Designing a nanobody against a putative sigma-54 modulation protein

The target is the putative sigma-54 modulation protein of Vibrio caribbeanicus.

Target sequence: MKINITGKNIEVTSAIRTHIESKFKKLEKWQADIISCQTSFCEEPNKQKKFEAIITVPKGQLFASAVNDDLYIAVNEVEQKLERQLNKLRHKPEARRTDKPELFEETE

Starting nanobody, numbered sequentially rather than by an antibody scheme: QVQLVESGGGLVQAGGSLRLSCAASGSSFRLLSVGWYRQAPGKQRELVAVIFSNGLTAYADSVEGRSTISSDNAKNTVYLQLSSLKPEDTAVYYCNALLADRRSSGLYYSYWGQGTQVTVSS

Predicted complex (target, then binder):
Amino acid sequence: MKINITGKNIEVTSAIRTHIESKFKKLEKWQADIISCQTSFCEEPNKQKKFEAIITVPKGQLFASAVNDDLYIAVNEVEQKLERQLNKLRHKPEARRTDKPELFEETE
Amino acid sequence: QVQLVESGGGLVQAGGSLRLSCAASGSSFRLLSVGWYRQAPGKQRELVAVIFSNGLTAYADSVEGRSTISSDNAKNTVYLQLSSLKPEDTAVYYCNALLADRRSSGLYYSYWGQGTQVTVSS
């Protein structure tokens, strides 16, 4: 799975890249459904690290984010949130077009 | 409430161009991405292009360098430029916006527009 990784004012080191790629391997069981995986880092106030990911699938787009002192922990949390959302999407009976927005929870 | 309005569709001859617009109105949400999808009669909806809030873009192979997605954040509008149009590009085009709730970090929303028809004649 190809993962795009962008840092806003944070250097994307090879160690961080390897960690993201290793953790996101769990998402490969949905690889046939995943069109793109975009991830980004930024530094929040008080030196907290924010990691975000957007997964594009044929049915739409999924999002997860996490904030932690430890960027590596934030990556793990995002991967877990995405895995749960992808599992829910697989069991959803059909994609719906409606005037009403679809609300999603990232889960704790 | 957020609404998405697509515009710019219409009838065009093969080889022609159109620019589609997706305008978002009012919200306290942070825009994460906008995707353009299309659905031809009797076919499944497919991705055309997506733009992310960081400026990165991705395109479906079916539009092979014949499309450009861009944004005007001041107008909360995303554009899809289609060029070298073919009859197989005939479809209803929809935008899908992904929005994070600024007040609650645990929630996000997926909004679909109502669609704009693109018809390419031979």

Every structure and outcome here is computed, and none rests on a binding measurement.

1. Binder Tyr108, in CDR3, lies against target Leu62, Phe63, Gln85, Phe104 and Glu106, and hydrogen bonds to Gln85 and the backbones of Phe63 and Phe104. What does Tyr108Glu do? Result: The change is computed to be unfavorable, and the starting design remains the parent. The variant cannot be placed reliably on the target, so its contacts are unknown. A charged carboxylate is probably a poor substitute for a ring among these largely nonpolar neighbors.

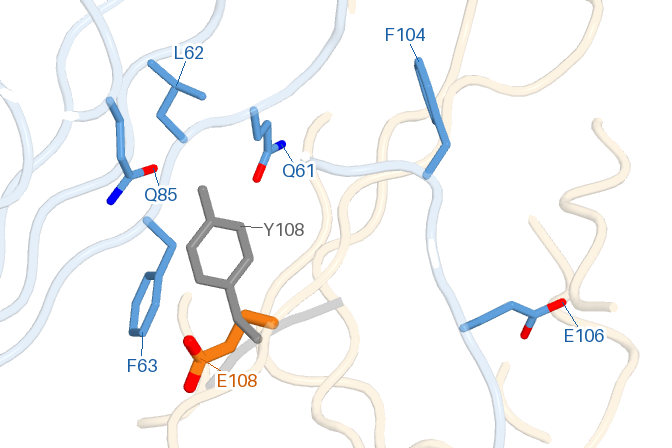
Tyr108Glu with the old side chain in gray, the new one in orange, and target residues including Leu62, Phe63, Gln85 and Phe104 in blue. The close-ups each come from a single predicted structure, whose polar contacts are dashed; the text goes by what most predictions agree on, which may be fewer bonds.

2. Binder Leu56, in CDR2, only grazes target Thr6 and Gln38. How does Leu56Asn fare? Result: Predicted affinity is higher, and this design becomes the parent. Asn56 rests against target Thr6 and Lys8 and hydrogen bonds to Ser40 and the backbone of Phe41. Binder Asn54 also bonds to target Ser40, while binder Phe52 gains contact with target Thr39 and Glu52. An amide likely suits this polar surface because it offers hydrogen bonds that a leucine side chain cannot.

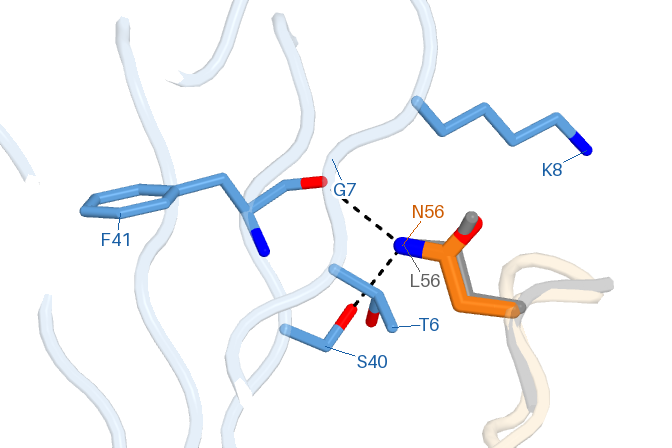
Leu56Asn near target Thr6, Lys8, Ser40 and Phe41, with the old binder laid onto the new pose.

3. Next along CDR2, binder Thr57 makes marginal contact with target Thr6. What follows from Thr57Pro? Result: Proline is predicted to be tolerated, without a gain, so the parent is kept. Pro57 is just as peripheral. Binder Asn56 gains a hydrogen bond to target Thr6, and binder Trp112 loses contact with target Gln61. The side chain at 57 seems to contribute little.

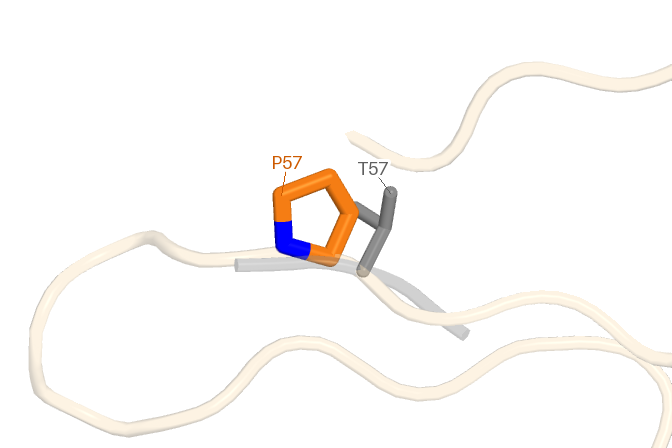
Thr57Pro, with no target residue near enough to draw.

4. In the parent, binder Tyr108 still sits among target Leu62, Phe63, Phe104 and Glu106 and hydrogen bonds to Gln85. What is the effect of Tyr108Leu? Result: The design is predicted to bind much more weakly and is set aside. Leu108 retains only the packing against target Phe63. Binder Phe52 also loses target Glu52, although binder Tyr37 gains a hydrogen bond to target Thr56. Hydrophobicity alone apparently cannot replace tyrosine's reach and hydrogen bonding.

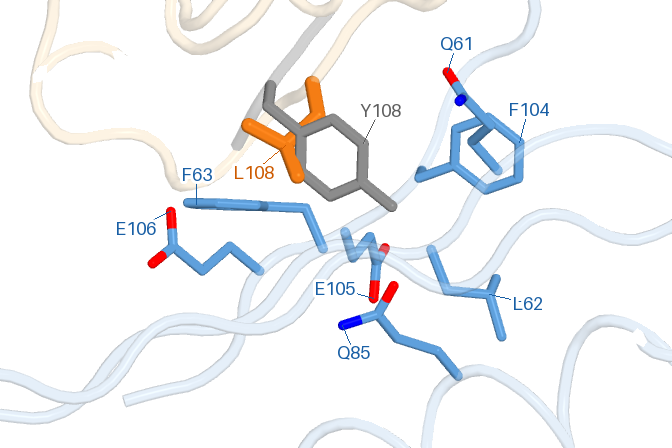
Tyr108Leu among target Leu62, Phe63, Gln85, Phe104 and Glu106.

5. Binder Gly55, in CDR2, brushes target Lys8, and binder Leu98, in CDR3, rests on target Ile54 and Phe63. How does Gly55Ala/Leu98Phe compare with the parent? Result: Predicted affinity is lower, and neither change is kept. Ala55 stays marginal, while Phe98 adds target Gln61 and Leu62 to leucine's contacts. Binder Ser33 and Ser53 gain hydrogen bonds to target Glu52, but binder Leu32, Tyr108 and Ser110 lose their respective contacts with target Phe63, Leu62 and Gln61. The larger ring may crowd its neighbors, though the two changes cannot be separated.

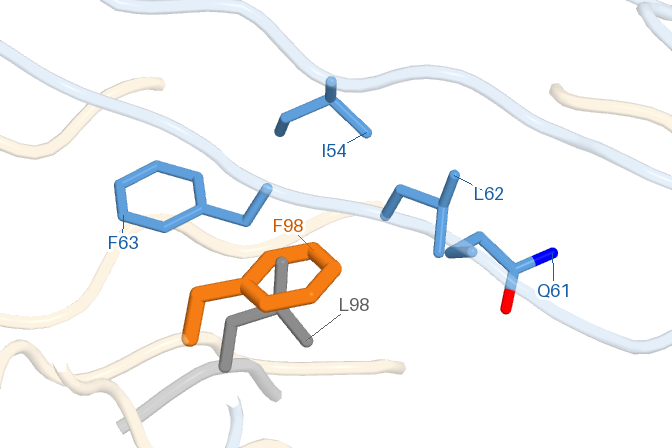
Leu98Phe beside target Ile54, Gln61, Leu62 and Phe63.

6. Binder Ser33, in CDR1, lies at the edge of target Ile54, which binder Leu98 contacts along with target Phe63. What happens with Ser33Asp/Leu98Tyr? Result: The pair is predicted to be severely damaging, and the parent stands. No dependable bound arrangement emerges, so contacts cannot explain the loss. A charge or a bulky polar ring near this nonpolar patch could be responsible.

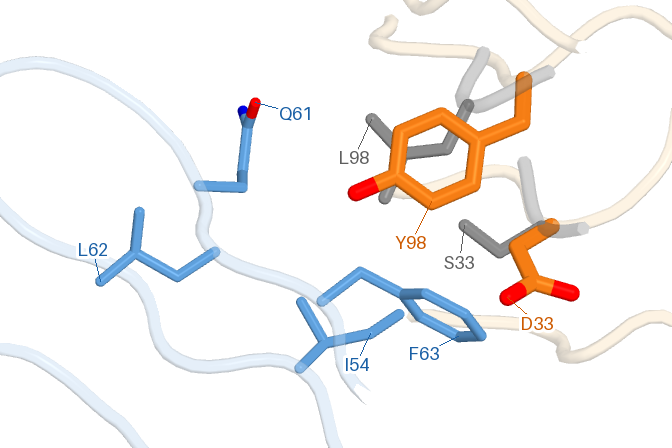
Ser33Asp/Leu98Tyr laid onto the earlier design's pose, with target Ile54, Gln61, Leu62 and Phe63.

7. In CDR2, binder Phe52 spreads over target Gln38, Thr39, Ser40, Glu52 and Ile54, and binder Ala58 meets target Gln38. What does Phe52Leu/Ala58Leu bring? Result: This combination is computed to be unfavorable and is dropped. Leu58 reaches target Thr6 as well as Gln38, but Leu52 only skims target Ser40 and Ile54. Binder Asn54 loses target Cys42, and binder Ser110 and Trp112 lose target Gln61. Removing the broad ring plausibly costs more than the extra contact at 58 returns.

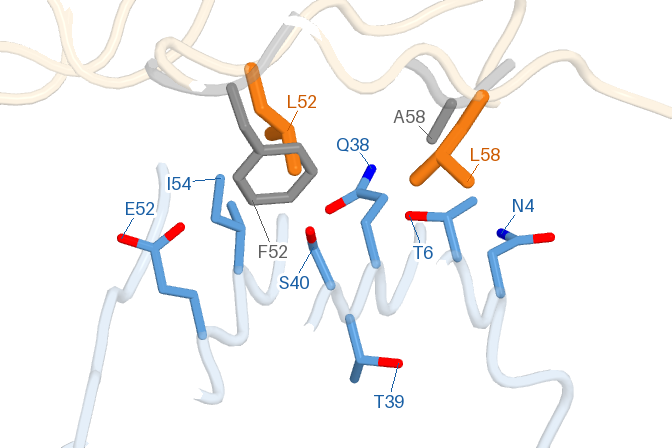
Phe52Leu/Ala58Leu with target Thr6, Gln38, Ser40, Glu52 and Ile54.

8. In CDR3, binder Leu98 contacts target Ile54 and Phe63, and binder Tyr111 leans on target Pro101. How does Leu98Met/Tyr111Val turn out? Result: Predicted affinity is far lower, so the parent is unchanged. Met98 touches target Gln61 and Phe63 but no longer Ile54, while Val111 still meets Pro101. Binder Tyr108 loses target Leu62, and binder Ser110 loses its bond to target Gln61. The same losses appeared in design 5, hinting that leucine's shape helps seat CDR3, but the smaller residue at 111 may also matter.

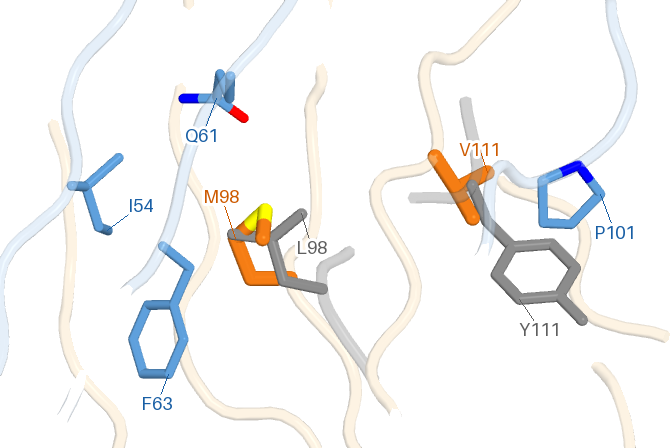
Leu98Met/Tyr111Val with target Ile54, Gln61, Phe63 and Pro101.

9. Binder Leu32, in CDR1, touches target Phe63, as does binder Tyr108 within its wider network of packing and hydrogen bonds. What comes of Leu32Met/Tyr108Glu? Result: The design is predicted to bind more weakly and is not retained. The binder shifts, Met32 has no lasting contact, and Glu108 keeps only target Phe63. Binder Gly106 and Leu107 part from target Glu106 and Glu105, although binder Ser33 and Ala100 gain contacts. Losing the tyrosine is a likely cause, since Tyr108Glu was also unfavorable alone.

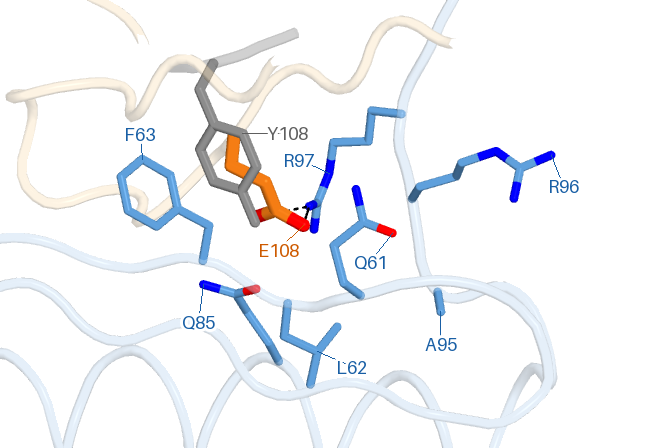
Tyr108Glu with target residues including Leu62, Phe63, Gln85 and Arg97.

10. Binder Thr57 is only just within reach of target Thr6. What does a negative charge do here, in Thr57Glu? Result: Predicted affinity is essentially unchanged, and the parent stays. Glu57 makes the same glancing contact. As with proline, the position probably lies too far out for its chemistry to count for much.

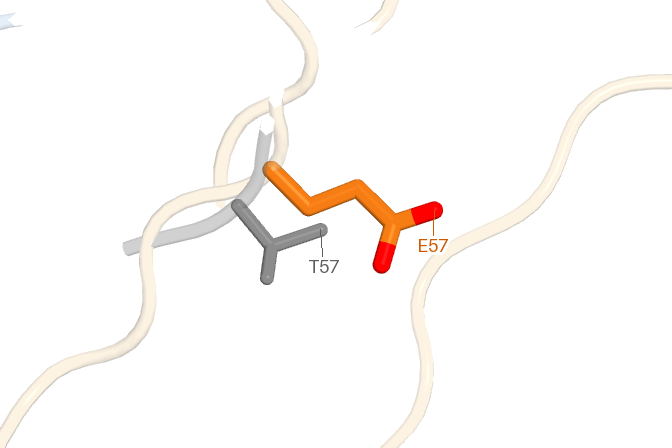
Thr57Glu, with no target residue close enough to be shown.

11. Binder Phe52 covers target Gln38, Thr39, Ser40, Glu52 and Ile54. How does Phe52Leu fare alone? Result: The change is computed to be strongly unfavorable and is discarded. Leu52 holds only target Ile54, and binder Leu47, Asn54 and Asn56 lose their respective contacts with target Gln38, Cys42 and Ser40. A flat ring likely spans these strands better than a branched chain. The milder loss in design 7 suggests that Ala58Leu partly compensated there.

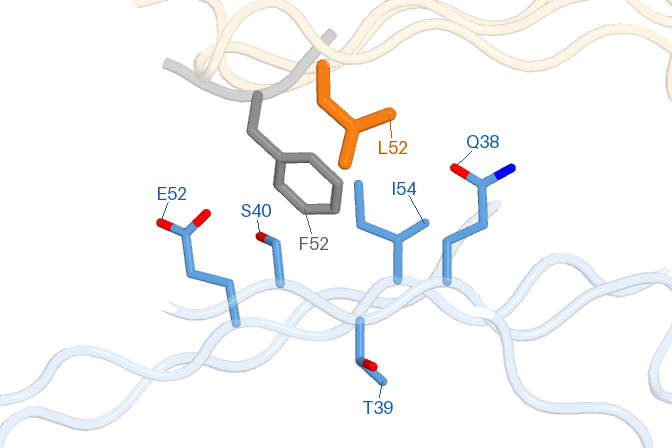
Phe52Leu facing target Gln38, Thr39, Ser40, Glu52 and Ile54.

12. Binder Ala58 sits against target Gln38, and binder Leu107, in CDR3, against target Glu105. What is the effect of Ala58Asp/Leu107Ala? Result: The pair is predicted to be tolerated but offers no advantage and is not adopted. In a shifted pose, Asp58 forms a salt bridge with target Lys2 and a hydrogen bond to Ser36, while Ala107 scarcely reaches target Phe104. Binder Arg30 pairs with target Glu52, but binder Leu47 and Val50 leave target Gln38. New polar contacts and lost packing may roughly cancel.

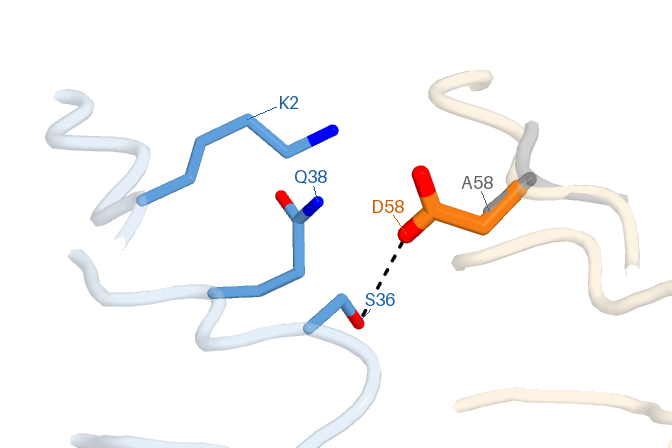
Ala58Asp near target Lys2, Ser36 and Gln38, with the old binder laid onto the new pose.

13. Binder Ser33 lightly touches target Ile54, and binder Phe52 lies across that residue and the strand bearing target Gln38. What happens with Ser33Tyr/Phe52Val? Result: The design is predicted to bind far more weakly, leaving the parent in place. Its position on the target is too uncertain to assign contacts. Loss of the ring at 52 would fit design 11, though added bulk at 33 could contribute.

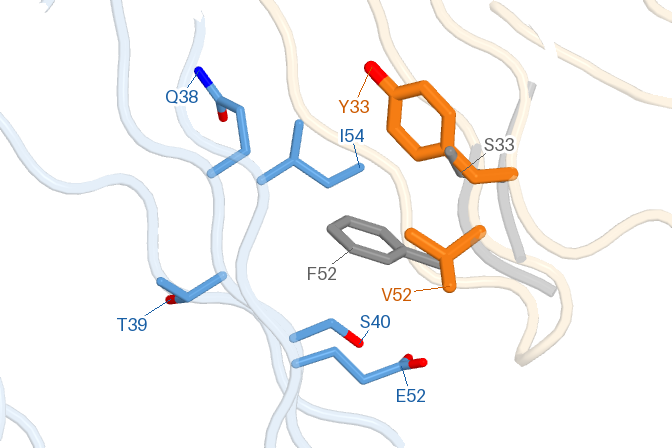
Ser33Tyr/Phe52Val laid onto the earlier design's pose, with target Gln38, Thr39, Ser40, Glu52 and Ile54.

14. Binder Phe52 faces target Ile54 and polar residues such as Gln38. Binder Ser110, in CDR3, hydrogen bonds to target Gln61, pairs backbones with Glu102 and touches Phe104. How does Phe52Tyr/Ser110Thr compare? Result: The pair is predicted to be advantageous, giving a new parent. The pose shifts, and Tyr52 hydrogen bonds to target Ser36 and Thr56 while packing against Ser36, Gln38 and Ile54. Thr110 keeps target Glu102 and Phe104 but not Gln61. Binder Arg30, Leu32 and Ser33 gain contacts with target Glu52, Ile54 and Gln61, respectively, as binder Leu47 and Val50 lose target Gln38. Adding a hydroxyl while keeping the ring is a plausible explanation, but neither change is tested alone.

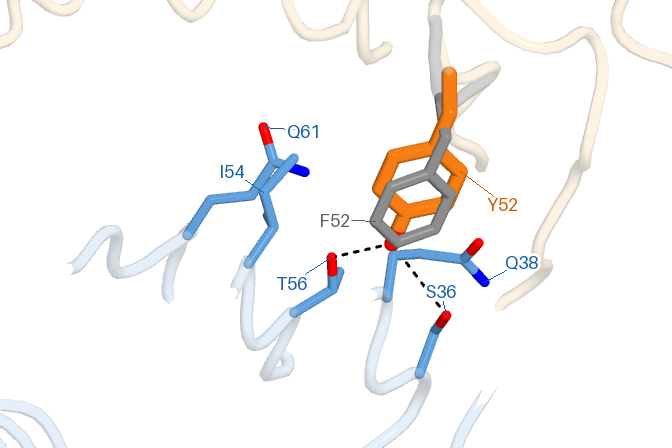
Phe52Tyr near target Ser36, Gln38, Ile54 and Thr56, with the old binder laid onto the new pose.

15. Binder Phe29, in CDR1, has no persistent target contact, and binder Asn96, in CDR3, just grazes target Gln61. What does Phe29Gly/Asn96Gly do? Result: The design is predicted to bind more tightly, and both changes are carried forward. Neither glycine makes a stable contact with the target, so the contacts do not explain the gain. The loops may settle more easily, but that is conjecture.

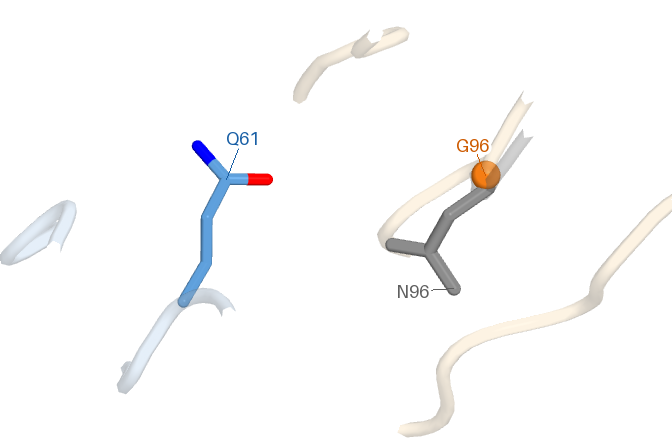
Asn96Gly beside target Gln61.

16. Binder Leu32 now rests on target Ile54 and Phe63, while binder Tyr108 lies among target Leu62, Phe63, Phe104 and Glu106 and bonds to Gln85. What follows from Leu32Tyr/Tyr108Trp? Result: The combination is predicted to be highly damaging and is not kept. Tyr32 retains leucine's contacts and adds a hydrogen bond to target Glu52. Trp108 preserves most of tyrosine's contacts and reaches target Gln61, but loses Gln85 entirely. That loss, or the extra bulk at either position, may be responsible.

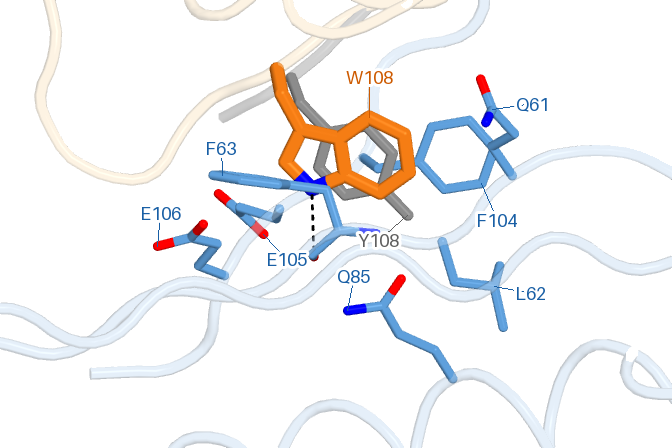
Tyr108Trp among target Gln61, Leu62, Phe63, Gln85 and Phe104.

The best design overall is design 15, which carries Phe29Gly/Phe52Tyr/Leu56Asn/Asn96Gly/Ser110Thr. Its predicted affinity is far higher than that of the starting nanobody, and its interface is modelled with confidence.

Final sequence: QVQLVESGGGLVQAGGSLRLSCAASGSSGRLLSVGWYRQAPGKQRELVAVIYSNGNTAYADSVEGRSTISSDNAKNTVYLQLSSLKPEDTAVYYCGALLADRRSSGLYYTYWGQGTQVTVSS

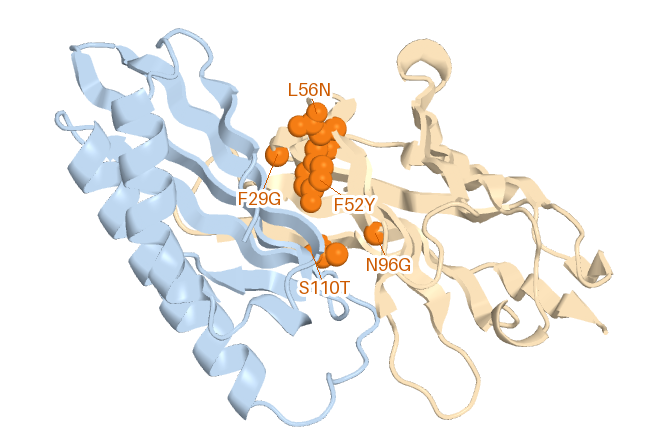
The whole final complex, with the target in pale blue, the binder in pale orange and side chains that differ from the start as orange spheres.

The predictions favor a binder that covers the target's strands with closely fitting side chains, able both to pack and to hydrogen bond. In CDR3 they favor tyrosine at 108, set among target Leu62, Phe63 and Phe104 and bonded to Gln85. Around it, the backbones of binder residues 106, 108 and 110 pair with target Glu106, Phe104 and Glu102. In CDR2 they favor an aromatic ring at 52, over target Gln38 and Ile54, and a small amide at 56, which in the final pose bonds to target Asn4 and Gln38. Tyr52 with Thr110, and Gly29 with Gly96, are supported only as pairs. Leucines at binder 32 and 98 appear to suit the patch around target Ile54 and Phe63, while binder 57 accepts quite different side chains.

The predictions disfavor aliphatic replacements for the ring at binder 52, and glutamate or leucine at 108. On the weaker evidence of paired changes, they also argue against tryptophan at 108, methionine or aromatic rings at 32 and 98, and aspartate or tyrosine at 33.